# Shaping a minibinder for a Phnomibacter peptidase

Target, a Phnomibacter peptidase or one domain of it: MDSANTNTSLSAKRDSLRAILPQWLRSKNFNTTEVIIADLSMHSGLPRMVLMDVLTGKVLDSGMVAHGAGGDAFAATARFSNVPNSYCSSLGRYRIGGSYKGNFGKAYKLHGLDASNSNAFERLVVLHAYDCVPDTIPYPDMICNSLGCPMISYAFLNRLSKKIAASDKPMLLWIIN

Starting minibinder: DIEKDLEETFGIKGKFKVAKISRSIFIKSEDKEKNFDIPAGSNLAGYKILKVYFLKENDVYLYHLKVE

The site consists mostly of target loops: the stretch from Ala69 to Phe74, a patch around Tyr87 and Leu147, and the segment from Tyr130 to Cys132, near Phe104 and Met151. The binder meets them mainly with its strands. It has 68 residues, so every higher number belongs to the target.

All structures and changes in binding described here are computed, not measured. Each design modifies the current lead, initially the starting minibinder.

## Design 1

Problem: In the model, does Tyr53Trp tighten or loosen the complex?

Solution: It loosens it, so the current lead stays. On strand 4, tryptophan keeps tyrosine's contacts with target Tyr130, Asp131 and Cys132 and adds a hydrogen bond to Asp131. Binder Lys28 loses its bond to the Ala69 backbone, but these mixed changes offer no clear explanation.

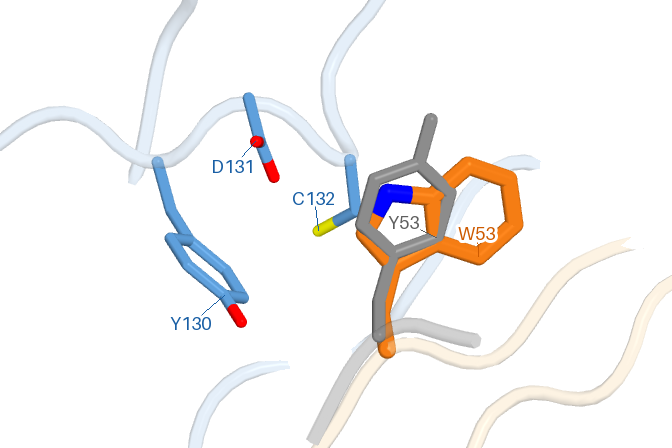
Tyr53Trp, with the old side chain gray, the new one orange, and target Tyr130, Asp131 and Cys132 blue. Each close-up shows one of several predicted models, with close polar atoms joined by dashes; the text counts only contacts that most of the models share.

## Design 2

Problem: Is Ile27Ser + Glu30Gln + His64Ile predicted to harm or help the complex?

Solution: It harms it greatly and is dropped. The binder can no longer be placed reliably. Of the original residues, only His64 rests against the target, at Cys144; Ile27 may instead support the binder's fold.

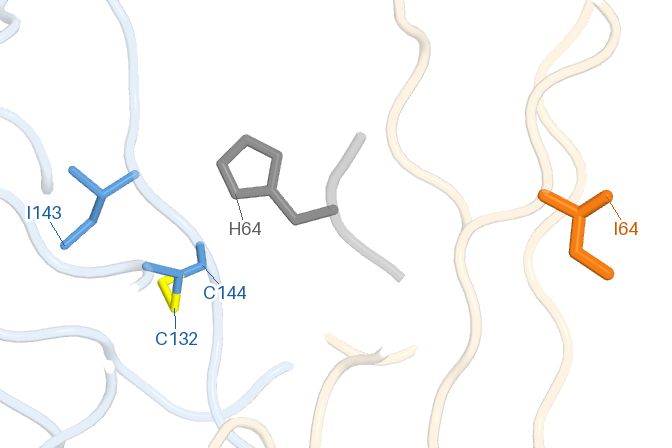
His64Ile, overlaid on the earlier pose, near target Cys132, Ile143 and Cys144.

## Design 3

Problem: Is Lys28Arg + Glu57Lys expected to increase affinity?

Solution: Yes, and this becomes the current lead. On strand 4, Lys57 still lies against target Tyr87 and Leu147 and adds a hydrogen bond to the Arg123 backbone. Unlike glutamate, lysine can donate to a carbonyl, which may help. On strand 2, Arg28 keeps Phe74 contact and the backbone bond to Ala69, but loses that to Gly71. Neither substitution can be credited alone.

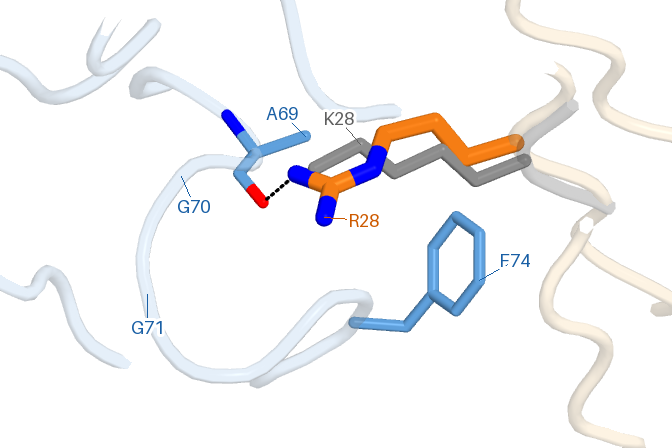
Lys28Arg beside target Ala69, Gly71 and Phe74.

## Design 4

Problem: With Ile21Val + Leu55Phe + Asn58His, would predicted binding suffer?

Solution: Yes, badly; the current lead stands. Phe55 keeps leucine's partners, target Phe104, Tyr130 and Met151, and also reaches Asn145, Ser146 and Leu147. Val21 still meets Met142, and loop position 58 remains peripheral. The ring may crowd a space suited to leucine, though the cause is not isolated.

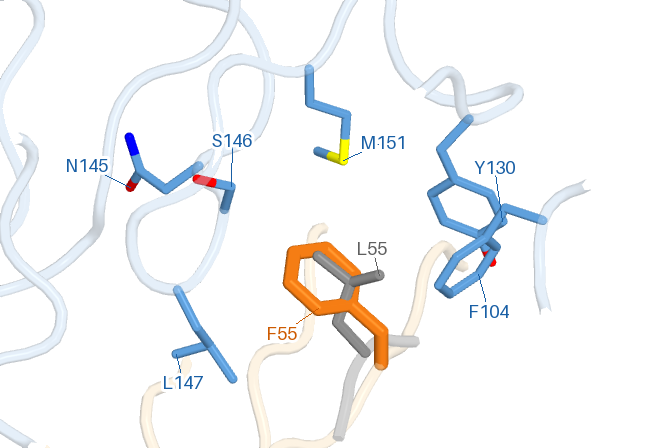
Leu55Phe among target Phe104, Tyr130, Leu147 and Met151.

## Design 5

Problem: Is modelled binding lower or higher after Ile12Val + Ser29Ile + His64Gln?

Solution: Higher, and all three are carried forward. Positions 12 and 29 make no lasting target contact, and Gln64 only brushes Cys132 and Cys144, where histidine rested on Cys144. Arg28 moves its backbone bond from target Ala69 to Gly70, and Lys17 bonds to the Gly71 backbone. The benefit may be indirect, perhaps because isoleucine suits strand 2.

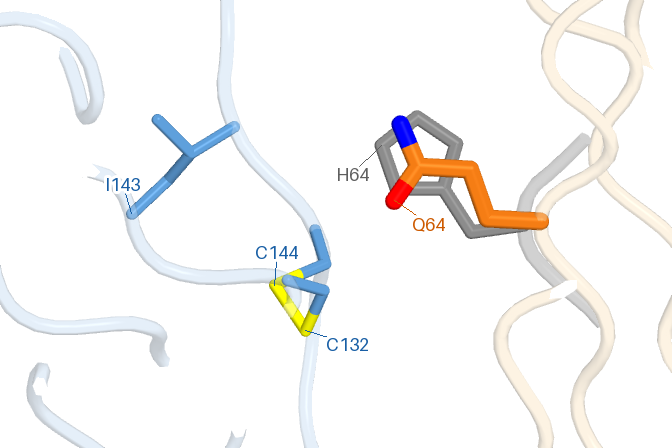
His64Gln near target Cys132, Ile143 and Cys144.

## Design 6

Problem: In the model, does Ile27Asp tighten or loosen the complex?

Solution: It loosens it severely and is discarded. Ile27 merely grazes target Ala73, yet aspartate leaves no dependable binding arrangement. Together with the serine in design 2, this suggests that strand 2 needs a hydrophobic residue here to hold its shape.

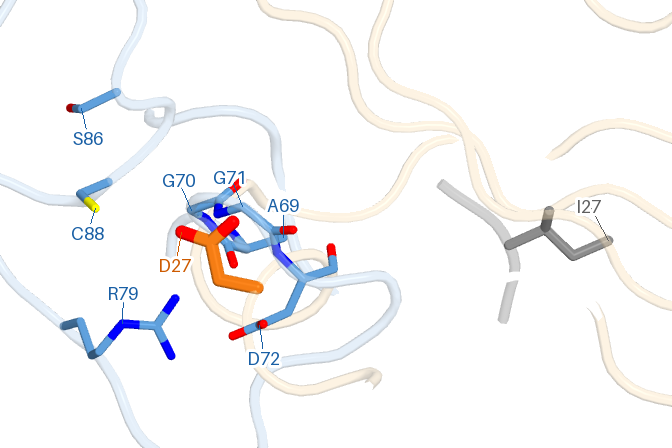
Ile27Asp, overlaid on the earlier pose, with target Ala69 through Asp72.

## Design 7

Problem: Is Ala19Lys + Tyr53Lys predicted to be harmful or helpful?

Solution: Very harmful, so neither is kept. Lys53 forms a salt bridge with target Asp131 but gives up Tyr130, while position 19 still touches Phe74. Lys17 and Arg28 lose their bonds to the target backbone. The new charge pair apparently cannot repay these losses.

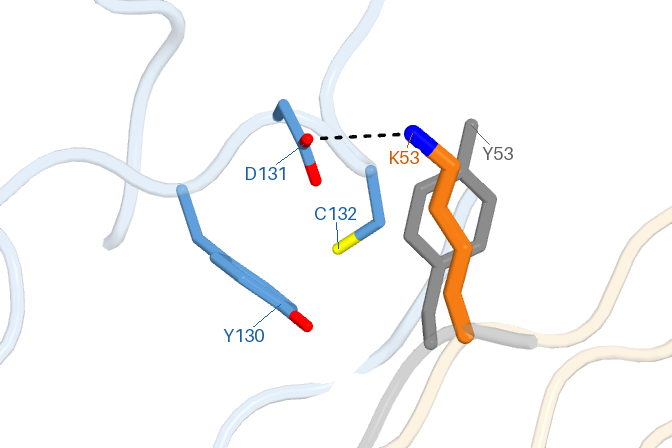
Tyr53Lys beside target Tyr130, Asp131 and Cys132.

## Design 8

Problem: Is Phe26Val + Leu62His expected to increase affinity?

Solution: No; a large decrease is expected, and the current lead stays. The smaller Val26 keeps target Phe74 but loses Ala73. On strand 5, Leu62 covers Ala69, Asn145, Ser146 and Leu147, whereas the more polar histidine retains only Leu147. Poorer hydrophobic packing at either position could be responsible.

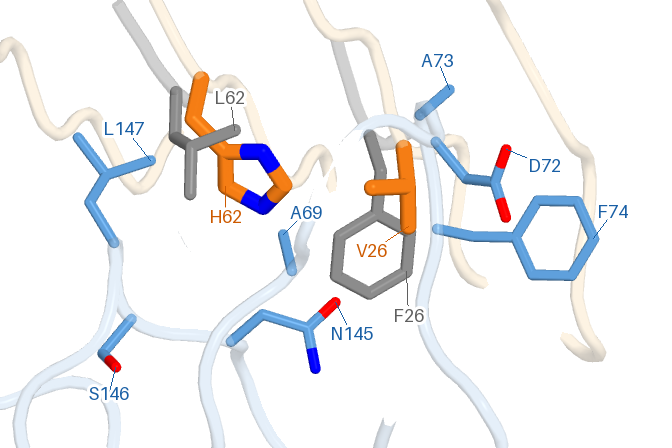
Phe26Val + Leu62His with target Ala69, Ala73, Phe74 and Leu147.

## Design 9

Problem: With Val60Trp, would predicted binding suffer?

Solution: No, it would hold about steady, and valine is retained. From strand 5, tryptophan adds target Ala69 and Gly70 to valine's Tyr87 and Leu147 contacts. However, Lys17 and Arg28 lose their bonds to that glycine-rich loop, so gains and losses may cancel.

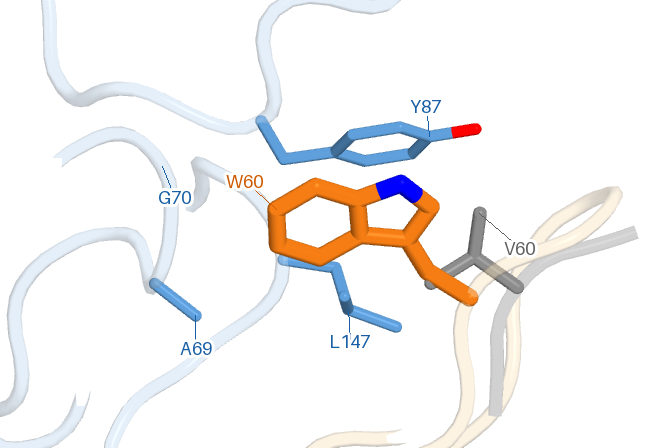
Val60Trp among target Ala69, Gly70, Tyr87 and Leu147.

## Design 10

Problem: Is computed binding lower or higher after Arg28Gln + Tyr53Met?

Solution: Much lower, and the pair is dropped. In the current lead, Arg28 follows target Gly70 through Ala73, and Tyr53 covers Tyr130 through Cys132. The variant has no trustworthy placement, possibly because both footholds are disturbed together.

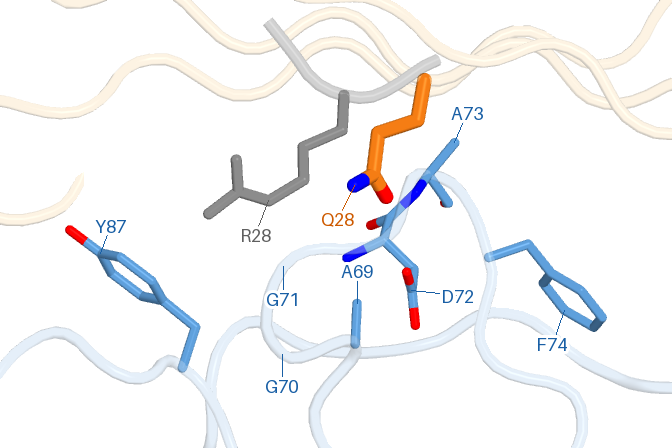
Arg28Gln, overlaid on the earlier pose, along target Ala69 through Phe74.

## Design 11

Problem: In the model, does Lys17Arg + Val60His tighten or loosen the complex?

Solution: It loosens it sharply; the current lead stands. Lys17, on strand 1, bonds to the target's Gly71 backbone, and Val60 meets Tyr87 and Leu147. The new contacts are too uncertain to read. Since position 60 tolerates tryptophan, size alone is an unlikely cause there.

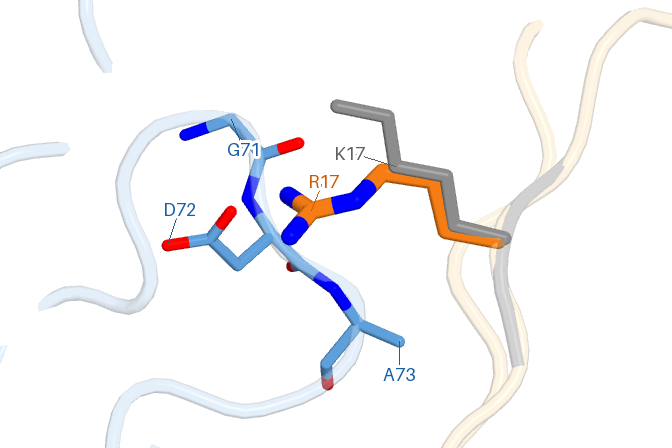
Lys17Arg, overlaid on the earlier pose, near target Gly71, Asp72 and Ala73.

## Design 12

Problem: Is Phe54Val predicted to be harmful or helpful?

Solution: Helpful, and it joins the current lead. Either residue makes a backbone hydrogen bond with target Tyr130. Elsewhere, Leu55 gains Leu147 and Leu62 gains Ala73, while Val60 loses Leu147 and Arg28 its Gly70 bond. Valine favors strands and may seat strand 4 better.

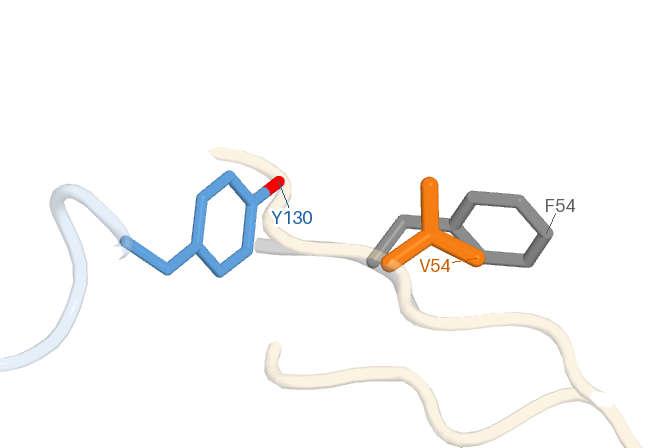
Phe54Val beside target Tyr130.

## Design 13

Problem: Is Arg28Gln + Gln64His expected to increase affinity?

Solution: No; a steep fall is expected, and neither is adopted. Both new residues hydrogen-bond to target Asn145, and Gln28 also to the Ala73 backbone. But the binder shifts, and arginine's packing along Gly71 through Ala73 disappears. That fit may matter more than the added bonds.

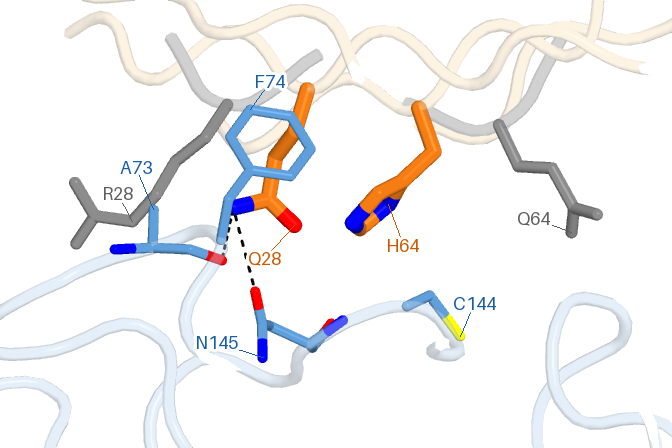
Arg28Gln + Gln64His, with the old binder overlaid on the new pose, near target Ala73, Phe74, Cys144 and Asn145.

## Design 14

Problem: With Lys17Arg + Lys57Trp + Gln64Val, would predicted binding suffer?

Solution: Yes, heavily, so the current lead stays. Trp57 still covers target Tyr87 and Leu147 but lacks lysine's bonds to the Arg123 and Leu124 backbone. Arg17 keeps the Gly71 bond, and Val64 rests on Cys144. The missing bonds are a plausible, unproven cause.

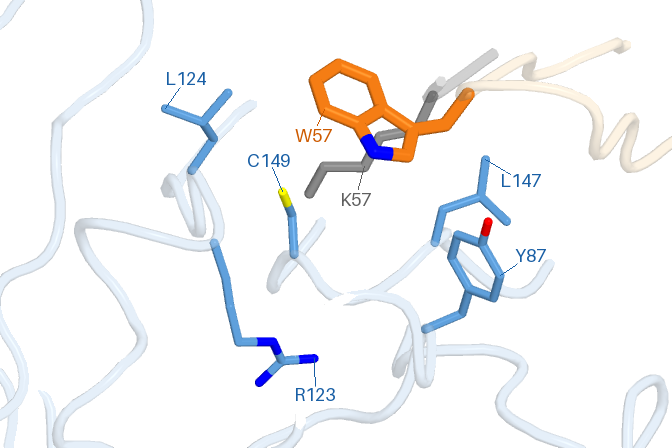
Lys57Trp among target Tyr87, Arg123, Leu124 and Leu147.

## Design 15

Problem: Is modelled binding lower or higher after Lys17Arg + Arg28Ala + Asn58Ser?

Solution: Far lower, and none is kept. Arg17 loses the bond to target Gly71, Ala28 meets Phe74 instead of Gly71 through Ala73, and the shorter Ser58 gives up hydrogen bonds to Asn85 and Tyr87. Any of these losses could contribute.

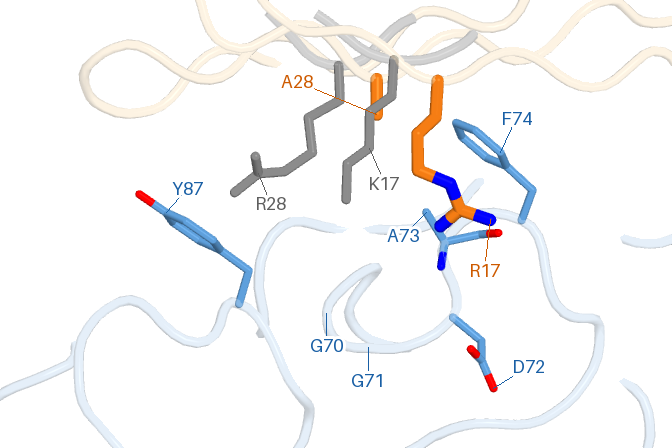
Lys17Arg + Arg28Ala along target Gly70 through Phe74.

## Design 16

Problem: In the model, does Phe26Ile + Tyr53Phe tighten or loosen the complex?

Solution: It loosens it greatly and is set aside. Phe53 keeps tyrosine's partners, while Ile26 loses target Ala73, as valine did, and Arg28 leaves Gly71 and Asp72. This suggests a preference for a ring at 26, although Tyr53's hydroxyl may also matter.

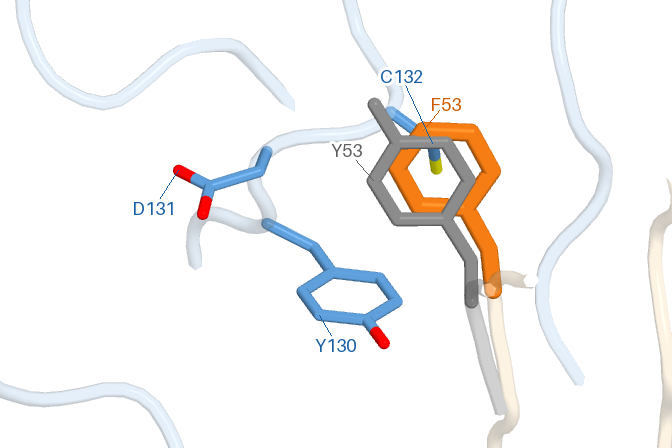
Tyr53Phe beside target Tyr130, Asp131 and Cys132.

## Design 17

Problem: Is Arg28Gln + Lys57Met predicted to be harmful or helpful?

Solution: Strongly harmful; the current lead stands. Of arginine's partners, Gln28 keeps only target Ala73. Met57 preserves packing against Tyr87 and Leu147 but cannot donate hydrogen bonds to Arg123 and Leu124. Long, positively charged donors seem to suit these loops better.

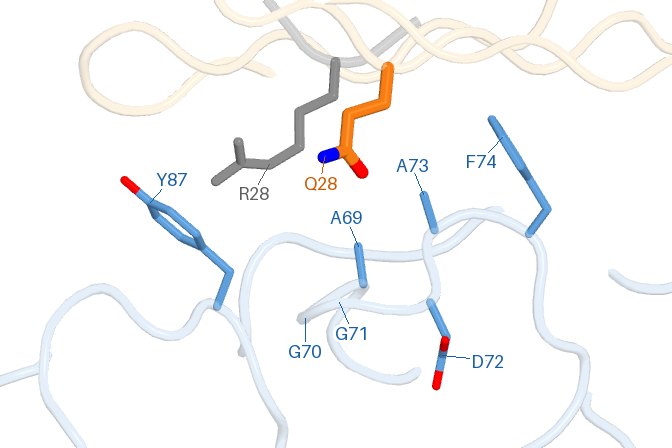
Arg28Gln along target Ala69 through Phe74.

## What this target wants

The best is design 12, predicted to bind far better than the start. It carries Ile12Val + Lys28Arg + Ser29Ile + Phe54Val + Glu57Lys + His64Gln.

Final sequence: DIEKDLEETFGVKGKFKVAKISRSIFIRIEDKEKNFDIPAGSNLAGYKILKVYVLKKNDVYLYQLKVE

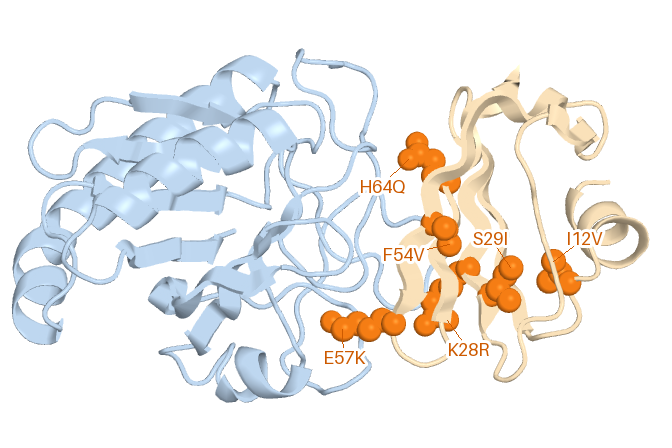
The final complex, with the target pale blue, the binder pale orange and the changed side chains as orange spheres.

The predictions favor well-fitted hydrophobic and aromatic side chains: binder Phe26 against target Ala73 and Phe74, Tyr53 over Tyr130 through Cys132, Leu55 among Phe104, Tyr130 and Met151, and Leu62 between Ala69 and Leu147. Valine is preferred to phenylalanine at 54, the only gain traced to a single substitution.

Around these, the models favor polar side chains that reach the target's loops: Lys17 bonding to the Gly71 backbone, Arg28 lying along Gly71 through Ala73, Lys57 bonding to the Arg123 and Leu124 backbone, and Asn58 bonding to Asn85 and Tyr87. Most of these preferences, hydrophobic and polar alike, are inferred from combined substitutions.

The predictions disfavor aspartate at 27 and tryptophan at 53. Less certainly, they argue against smaller residues at 26, neutral ones at 28 or 57, arginine at 17, phenylalanine at 55, and histidine at 60 or 62. Extra contact alone, as with Trp60, does not ensure better predicted binding.